Side-chain recognition between a minibinder and an ESX-1 secretion-associated protein

A tryptophan in a loop stands out on the otherwise largely helical binding site of this target, an ESX-1 secretion-associated protein from Streptosporangiaceae.

The target sequence, possibly a single domain of the protein: MRRRAHELRECARRARSIAEGLGPCLDQAVSLATAKDAWQGWYAHEITGRLTDRQRGLRGMATQLVNDAGSWIAEADRLEQAADKAGKEAKAGR

The starting minibinder, 89 residues long: DKDDIKDKLIRRVKDAIIEILDIVKDGTDDEEARKELEEIIKIMKGDGVIDLDVIKEILDIIIKHEDNEKIKKFLKIIFEEIIRIIKKL

The predicted pose of the binder on its target:
């Protein structure tokens, strides 16, 4: 259905836009946290060790969104092709 | 089938925001702010909405009580990243 295809393409567009931001989203924060003499105290201990793990996790989530977007575009293409074929068959049958 | 794709996108965004908020939750020594972060994270792990106003309020409290300017800058960067994600949703 063309309405479903539109929804898939819109969600894919949003997913790709979000993924573009997610990949680098902690880069500035990690750079700040890992600078020499940037942090002191337990706050710095705790967050520095976990920050790299979180950055890796967010990059993985960005990859997931890109993959989802690709799948949603492919499904939208299939739905539009099916709708075009059905329209041609209905017209031809008249 | 209906809206399941939009729900999947929202779930992915919630998971990303939770990941970011966990950084602040685990790092802050503000017990009250930590409890509020735990509550908003719990809501987002379930079916609750993403409440940017509540997230902003919690982060502003942590920033206000922080004396280290580099940690304040870090927290401001974290909040700006959350805003950027939500604006694209």
């Amino acid at each position: 259905m063309r309405r479903r295809a539109h929804e898939l393409r819109e969600c894919a567009r949003r997913a790709r836009s979000i993924a573009e931001g997610l990949g680098p989203c902690l880069d500035q924060a990690v750079s700040l946290a890992t600078a020499k003499d940037a942090w002191q105290g337990w706050y710095a201990h705790e967050i520095t060790g976990r920050l790299t793990d979180r950055q890796r996790g967010l990059r993985g989530m960005a990859t997931q969104l890109v993959n989802d977007a690709g799948s949603w575009i492919a499904e939208a293409d299939r739905l539009e092709q099916a709708a075009d074929k059905a329209g041609k068959e209905a017209k031809a049958g008249r | 089938d209906k809206d399941d794709i939009k729900d999947k996108l929202i779930r992915r965004v919630k998971d990303a925001i939770i990941e970011i908020l966990d950084i602040v939750k685990d790092g802050t020594d503000d017990e009250e702010a930590r409890k509020e972060l735990e509550e908003i994270i719990k809501i987002m792990k379930g079916d609750g909405v993403i409440d940017l106003d509540v997230i902003k309020e919690i982060l502003d409290i942590i920033i206000k009580h922080e004396d280290n300017e580099k940690i304040k800058k870090f927290l401001k960067i974290i909040f700006e990243e959350i805003i950027r994600i939500i604006k694209k949703l």

All structures and outcomes here were computed, and none was measured in a laboratory. At the start, the binder's helix 1 ran from target L8 and W72 to R50 and R54, while its helix 4 stretched from target W39 to I18. Each design was made from the current lead and compared with it.

Design 1. E19A+E81D was predicted to impair binding. In helix 1, binder E19 had lain against target R54, L58 and M61 and formed a salt bridge with R54, whereas alanine made only a backbone hydrogen bond to R54. In helix 4, binder D81 still touched target C25 and added a hydrogen bond to the L26 backbone. Either shortening could have been responsible.

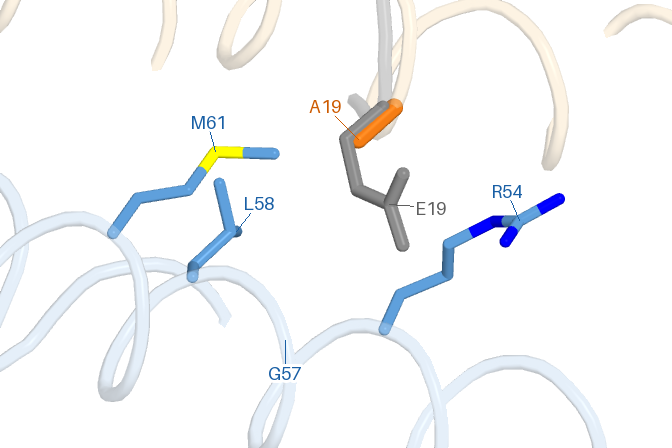
E19A beside target R54, L58 and M61, with the old side chain gray, the new one orange and target residues blue. Here and below, any dashes link polar atoms that lie close in one sampled model; the text goes by what most predictions agree on, which may be fewer bonds.

Design 2. A16S+K73Q underperformed in silico. Serine kept alanine's contact with target L22 but brought a hydroxyl to a nonpolar neighbor, while glutamine in helix 4 lost lysine's contact with target L32. Both were plausible costs.

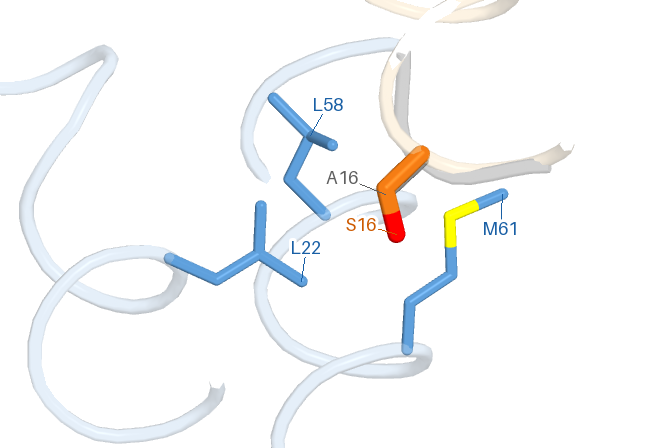
A16S with target L22, L58 and M61.

Design 3. L9F was predicted to bind far more weakly. The helix 1 leucine had rested on target R14 and A15. With phenylalanine the binder could not be placed reliably, suggesting that the rigid ring was too bulky for this spot.

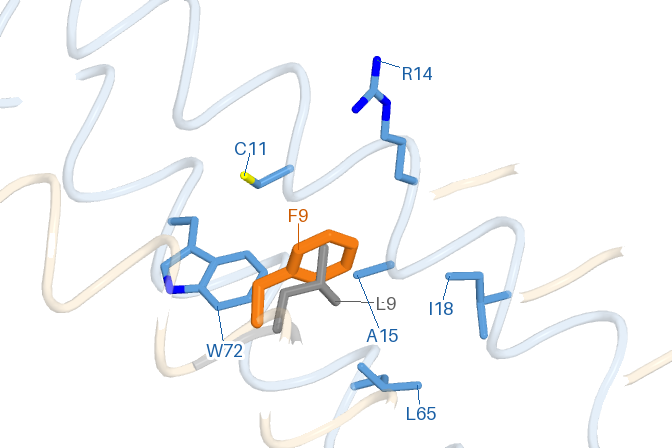
L9F among target C11, R14, A15, I18, L65 and W72.

Design 4. L9M+K88T was predicted to impair binding. Methionine retained target R14 and A15 and also reached C11 and W72. Threonine, late in helix 4, touched target R14 and I18 but lost lysine's hydrogen bond to the S17 backbone. The effects of the two replacements could not be separated.

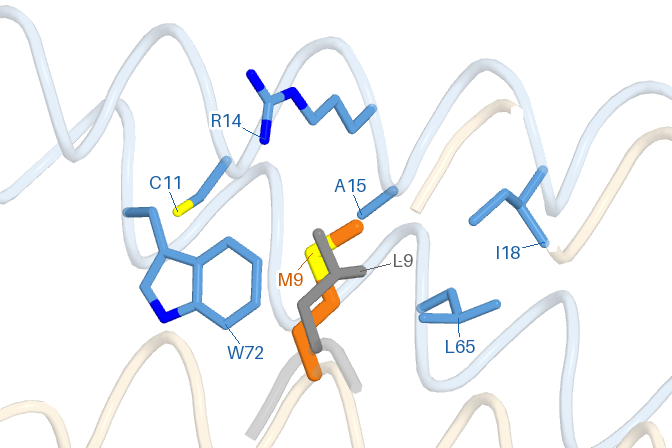
L9M with target C11, R14, A15 and W72.

Design 5. E19D underperformed in silico. Aspartate still touched target R54 but gave up the salt bridge and the packing on target L58 and M61. Since the charge was unchanged, the missing methylene group probably left the side chain too short.

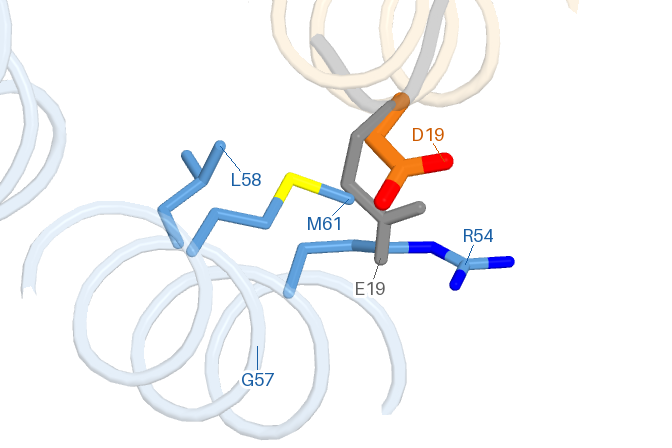
E19D beside target R54, L58 and M61.

Design 6. E81D alone was predicted to impair binding severely. Aspartate kept target C25 and gained a hydrogen bond to the L26 backbone, but helix 1 lost contacts, including the salt bridge from binder D26 to target R54. The shorter acid may have shifted the whole binder. The contacts did not explain why the penalty was milder alongside E19A.

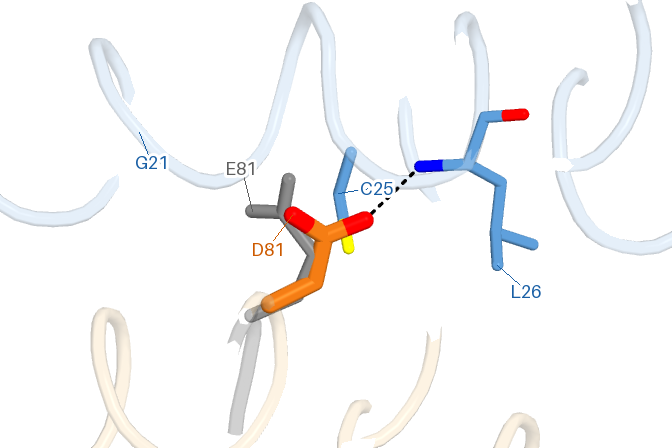
E81D near target G21, C25 and L26.

Design 7. D1P+E19M left predicted binding about the same. Proline dropped the binder's N-terminal backbone hydrogen bond to target R4. Methionine could not form a salt bridge but lay along target R54, G57, L58 and M61, hinting that reach mattered more here than charge.

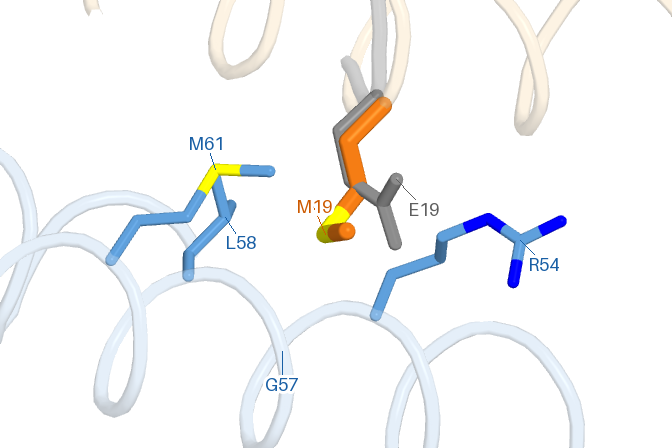
E19M with target R54, G57, L58 and M61.

Design 8. F74L matched the current lead in silico. The helix 4 leucine preserved phenylalanine's contacts with target A29, W39 and L51 and added L32. This hydrophobic patch apparently did not require an aromatic ring.

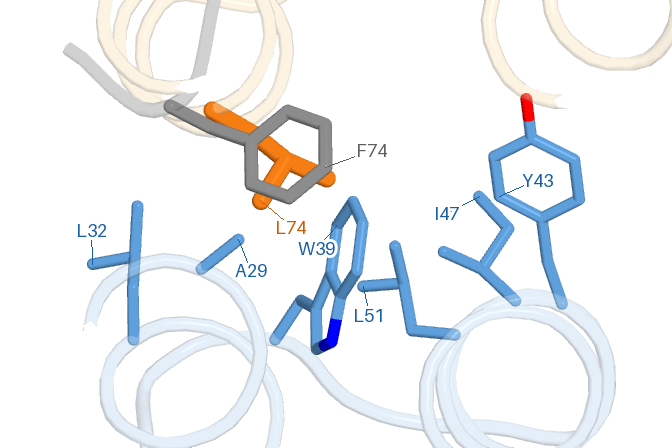
F74L among target A29, L32, W39 and L51.

Design 9. K6D+E19Q was predicted to bind about as tightly as the current lead. Binder position 6 only grazed target C11, before and after. Glutamine, as long as glutamate, hydrogen-bonded to target R54 and stayed against M61, again suggesting that length counted.

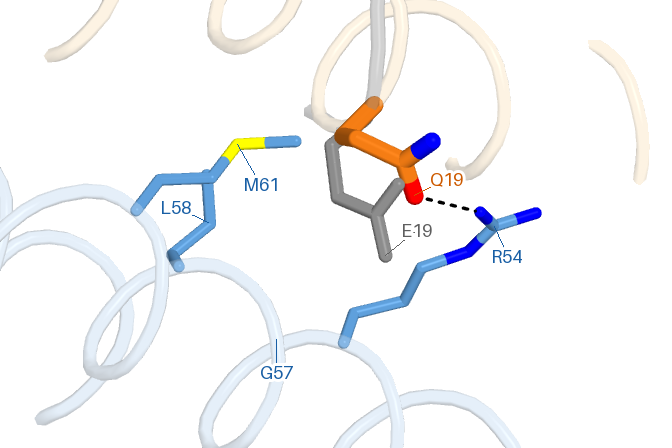
E19Q beside target R54, L58 and M61.

Design 10. D26E made little difference to predicted binding. Either acid at this helix 1 position formed salt bridges with target R50 and R54, whose flexible side chains presumably absorbed the extra length.

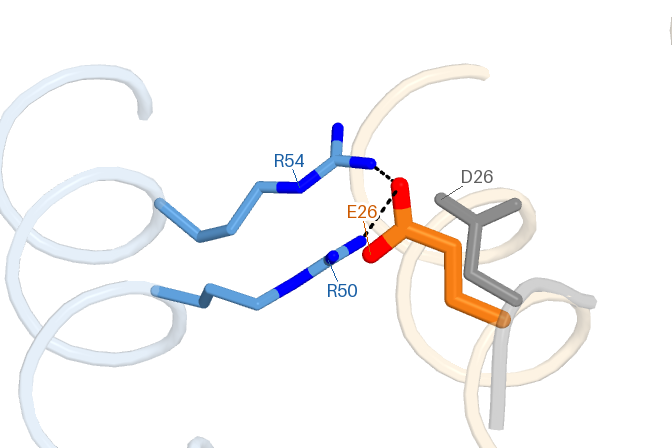
D26E with target R50 and R54.

Design 11. I5P was predicted to improve binding and became the current lead. Proline kept isoleucine's packing on target L8, C11 and W72 but released R4. Elsewhere, binder K8 came against target D68, and binder K70 formed a salt bridge with target D37. Proline is often comfortable in the first turn of a helix and may have steadied the start of helix 1.

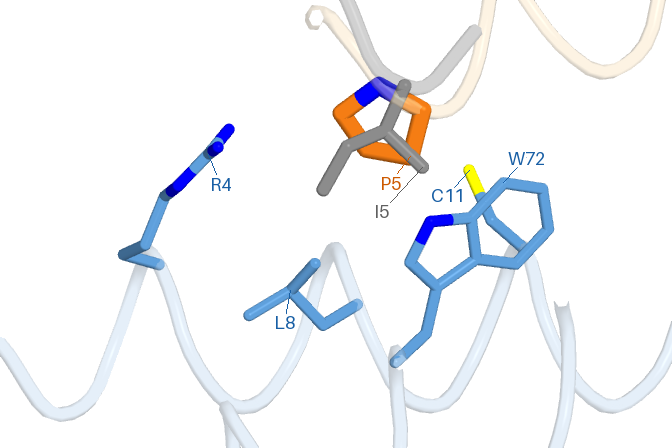
I5P among target R4, L8, C11 and W72.

Design 12. T28I, added to I5P, left predicted binding essentially unchanged. The loop threonine had only brushed target W42, and isoleucine only brushed target Y43, so the added hydrophobic surface probably found little to cover.

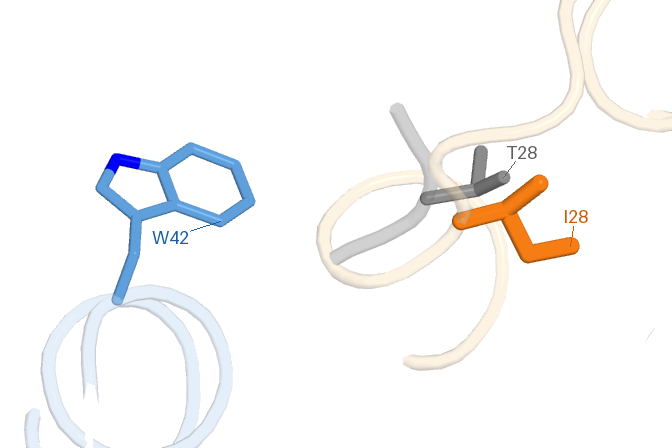
T28I near target W42.

Design 13. E19D+K88L was predicted to bind far more weakly. Aspartate kept the salt bridge with target R54 this time but again lost L58 and M61. Leucine stayed on target I18 but could not replace lysine's hydrogen bond to the S17 backbone. That loss may have compounded the cost already seen for E19D.

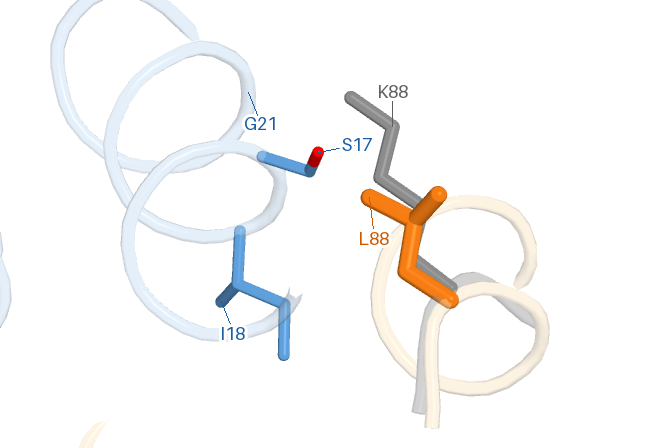
K88L beside target S17, I18 and G21.

Design 14. R12N+L89I underperformed by a wide margin in silico. In helix 1, arginine had formed a hydrogen bond with target Q64 and a salt bridge with D68. Asparagine kept target L65 but lost Q64 and offered D68 only a neutral hydrogen bond. At the binder's C-terminus, isoleucine lost the backbone hydrogen bond to target R14 and scarcely reached I18.

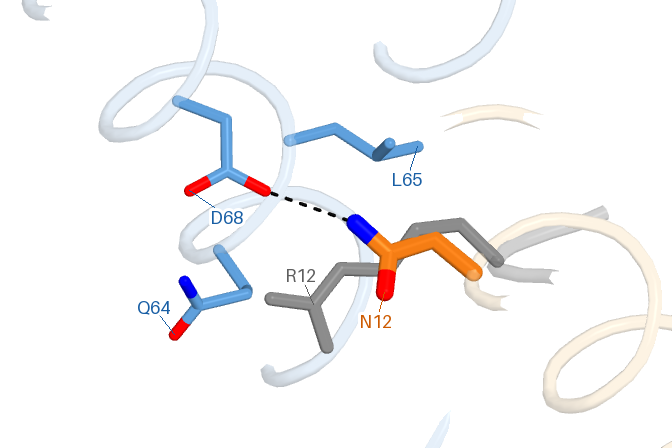
R12N with target Q64, L65 and D68.

Design 15. P5W+I85L was predicted to impair binding. Tryptophan covered target L8, C11 and W72 and regained R4, while leucine in helix 4 met target L22 as isoleucine had. The contacts offered no clear cause, though proline's rigidity may have been missed.

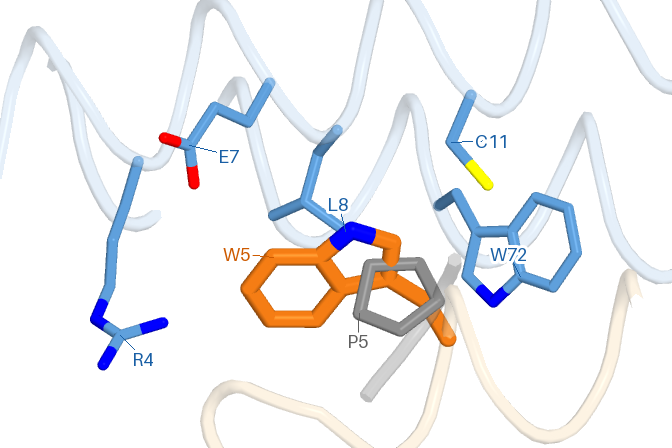
P5W among target R4, L8, C11 and W72.

Design 16. R12A was predicted to bind more weakly. Alanine still touched target L65 but reached neither Q64 nor D68, and binder K8 also lost its salt bridge with target D68. This lone replacement suggested that a long, positive side chain suited the acidic spot.

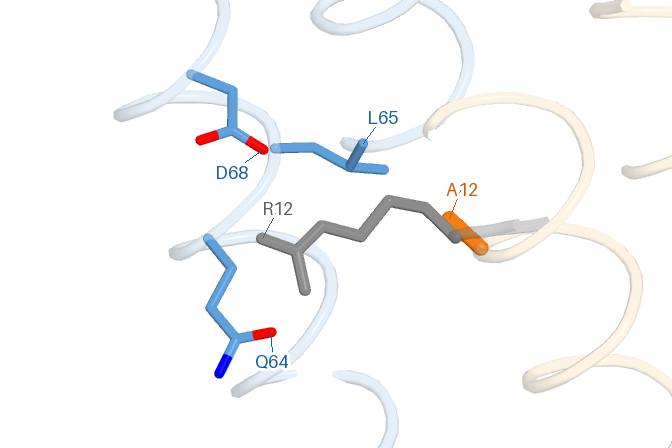
R12A beside target Q64, L65 and D68.

Design 17. N68Y performed on a par with the current lead in silico. Neither asparagine nor tyrosine in this binder loop made lasting contact with the target, which probably explained the tolerance.

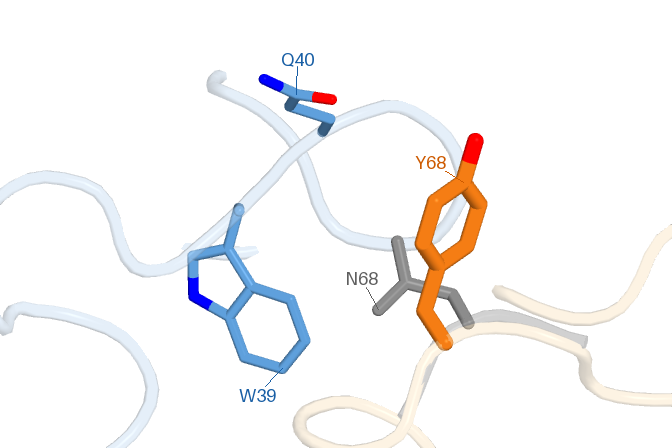
N68Y near target W39 and Q40.

Design 18. K6E+K70M was predicted to bind more tightly and became the current lead, with I5P retained. Binder K6 had rested on target C11, whereas glutamate formed a salt bridge with target R14. In helix 4, methionine gave up lysine's bonds to target D37, kept W39 and added L32, while binder I71 and F74 reached target I47. Better charge pairing, a broader hydrophobic cluster or both could have produced the gain.

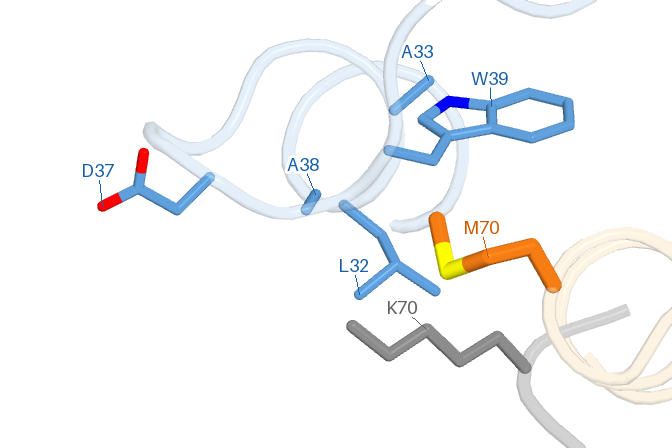
K70M with target L32, D37 and W39.

Design 19. L9M+D29T underperformed in silico. Methionine spread beyond target R14 and A15 to C11, L65 and W72, but binder I71 and F74 lost target I47. Binder loop position 29 had no stable contact in either form. As in design 4, methionine's extra contacts accompanied a poorer outcome, although it was never tested alone.

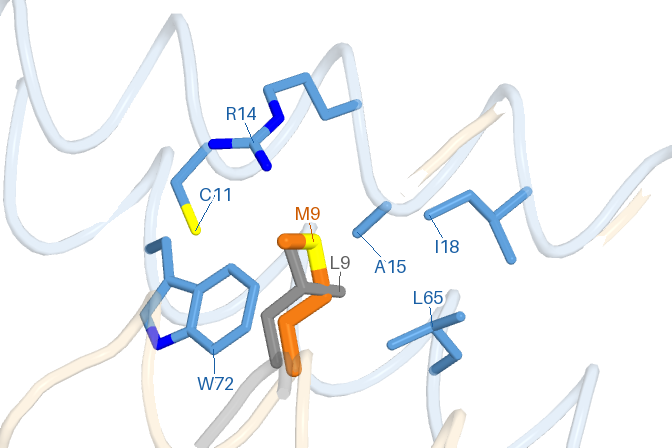
L9M among target C11, R14, A15, L65 and W72.

The best overall was design 18, carrying I5P+K6E+K70M. It was predicted to bind far more tightly than the starting minibinder, and its interface was modelled with confidence.

Its sequence: DKDDPEDKLIRRVKDAIIEILDIVKDGTDDEEARKELEEIIKIMKGDGVIDLDVIKEILDIIIKHEDNEMIKKFLKIIFEEIIRIIKKL

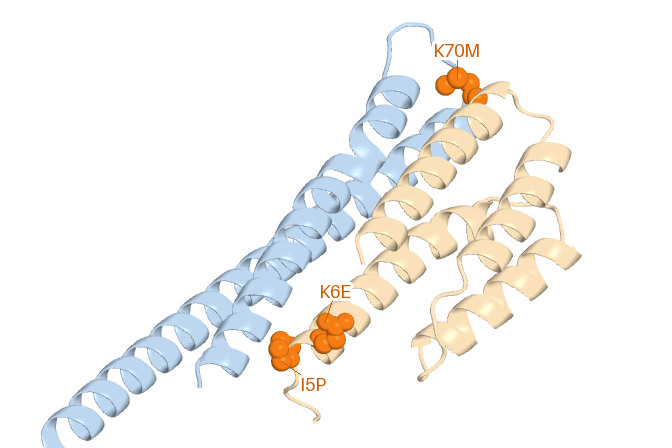
The final complex, with the target pale blue, the binder pale orange and side chains that differ from the start as orange spheres.

The predictions favored nonpolar packing along two binder helices, supported by matched charges. In helix 1, this meant proline at position 5 against target L8, C11 and W72, leucine at 9 on target R14 and A15, and arginine at 12 facing target D68. Binder position 19 appeared to need enough length to span target R54 and M61, with glutamate, glutamine and methionine all serving. In helix 4, the preferences were phenylalanine or leucine at 74 near target W39, glutamate at 81 on target C25, and probably lysine at 88 for the target S17 backbone. Glutamate at binder position 6, facing target R14, and methionine at 70, against target L32 and W39, were favored as a pair.

The predictions argued against phenylalanine, and probably methionine, at binder position 9, and against shorter side chains at 12, 19 and 81, even where the charge was conserved. Replacements at binder loop positions 28 and 68 offered little.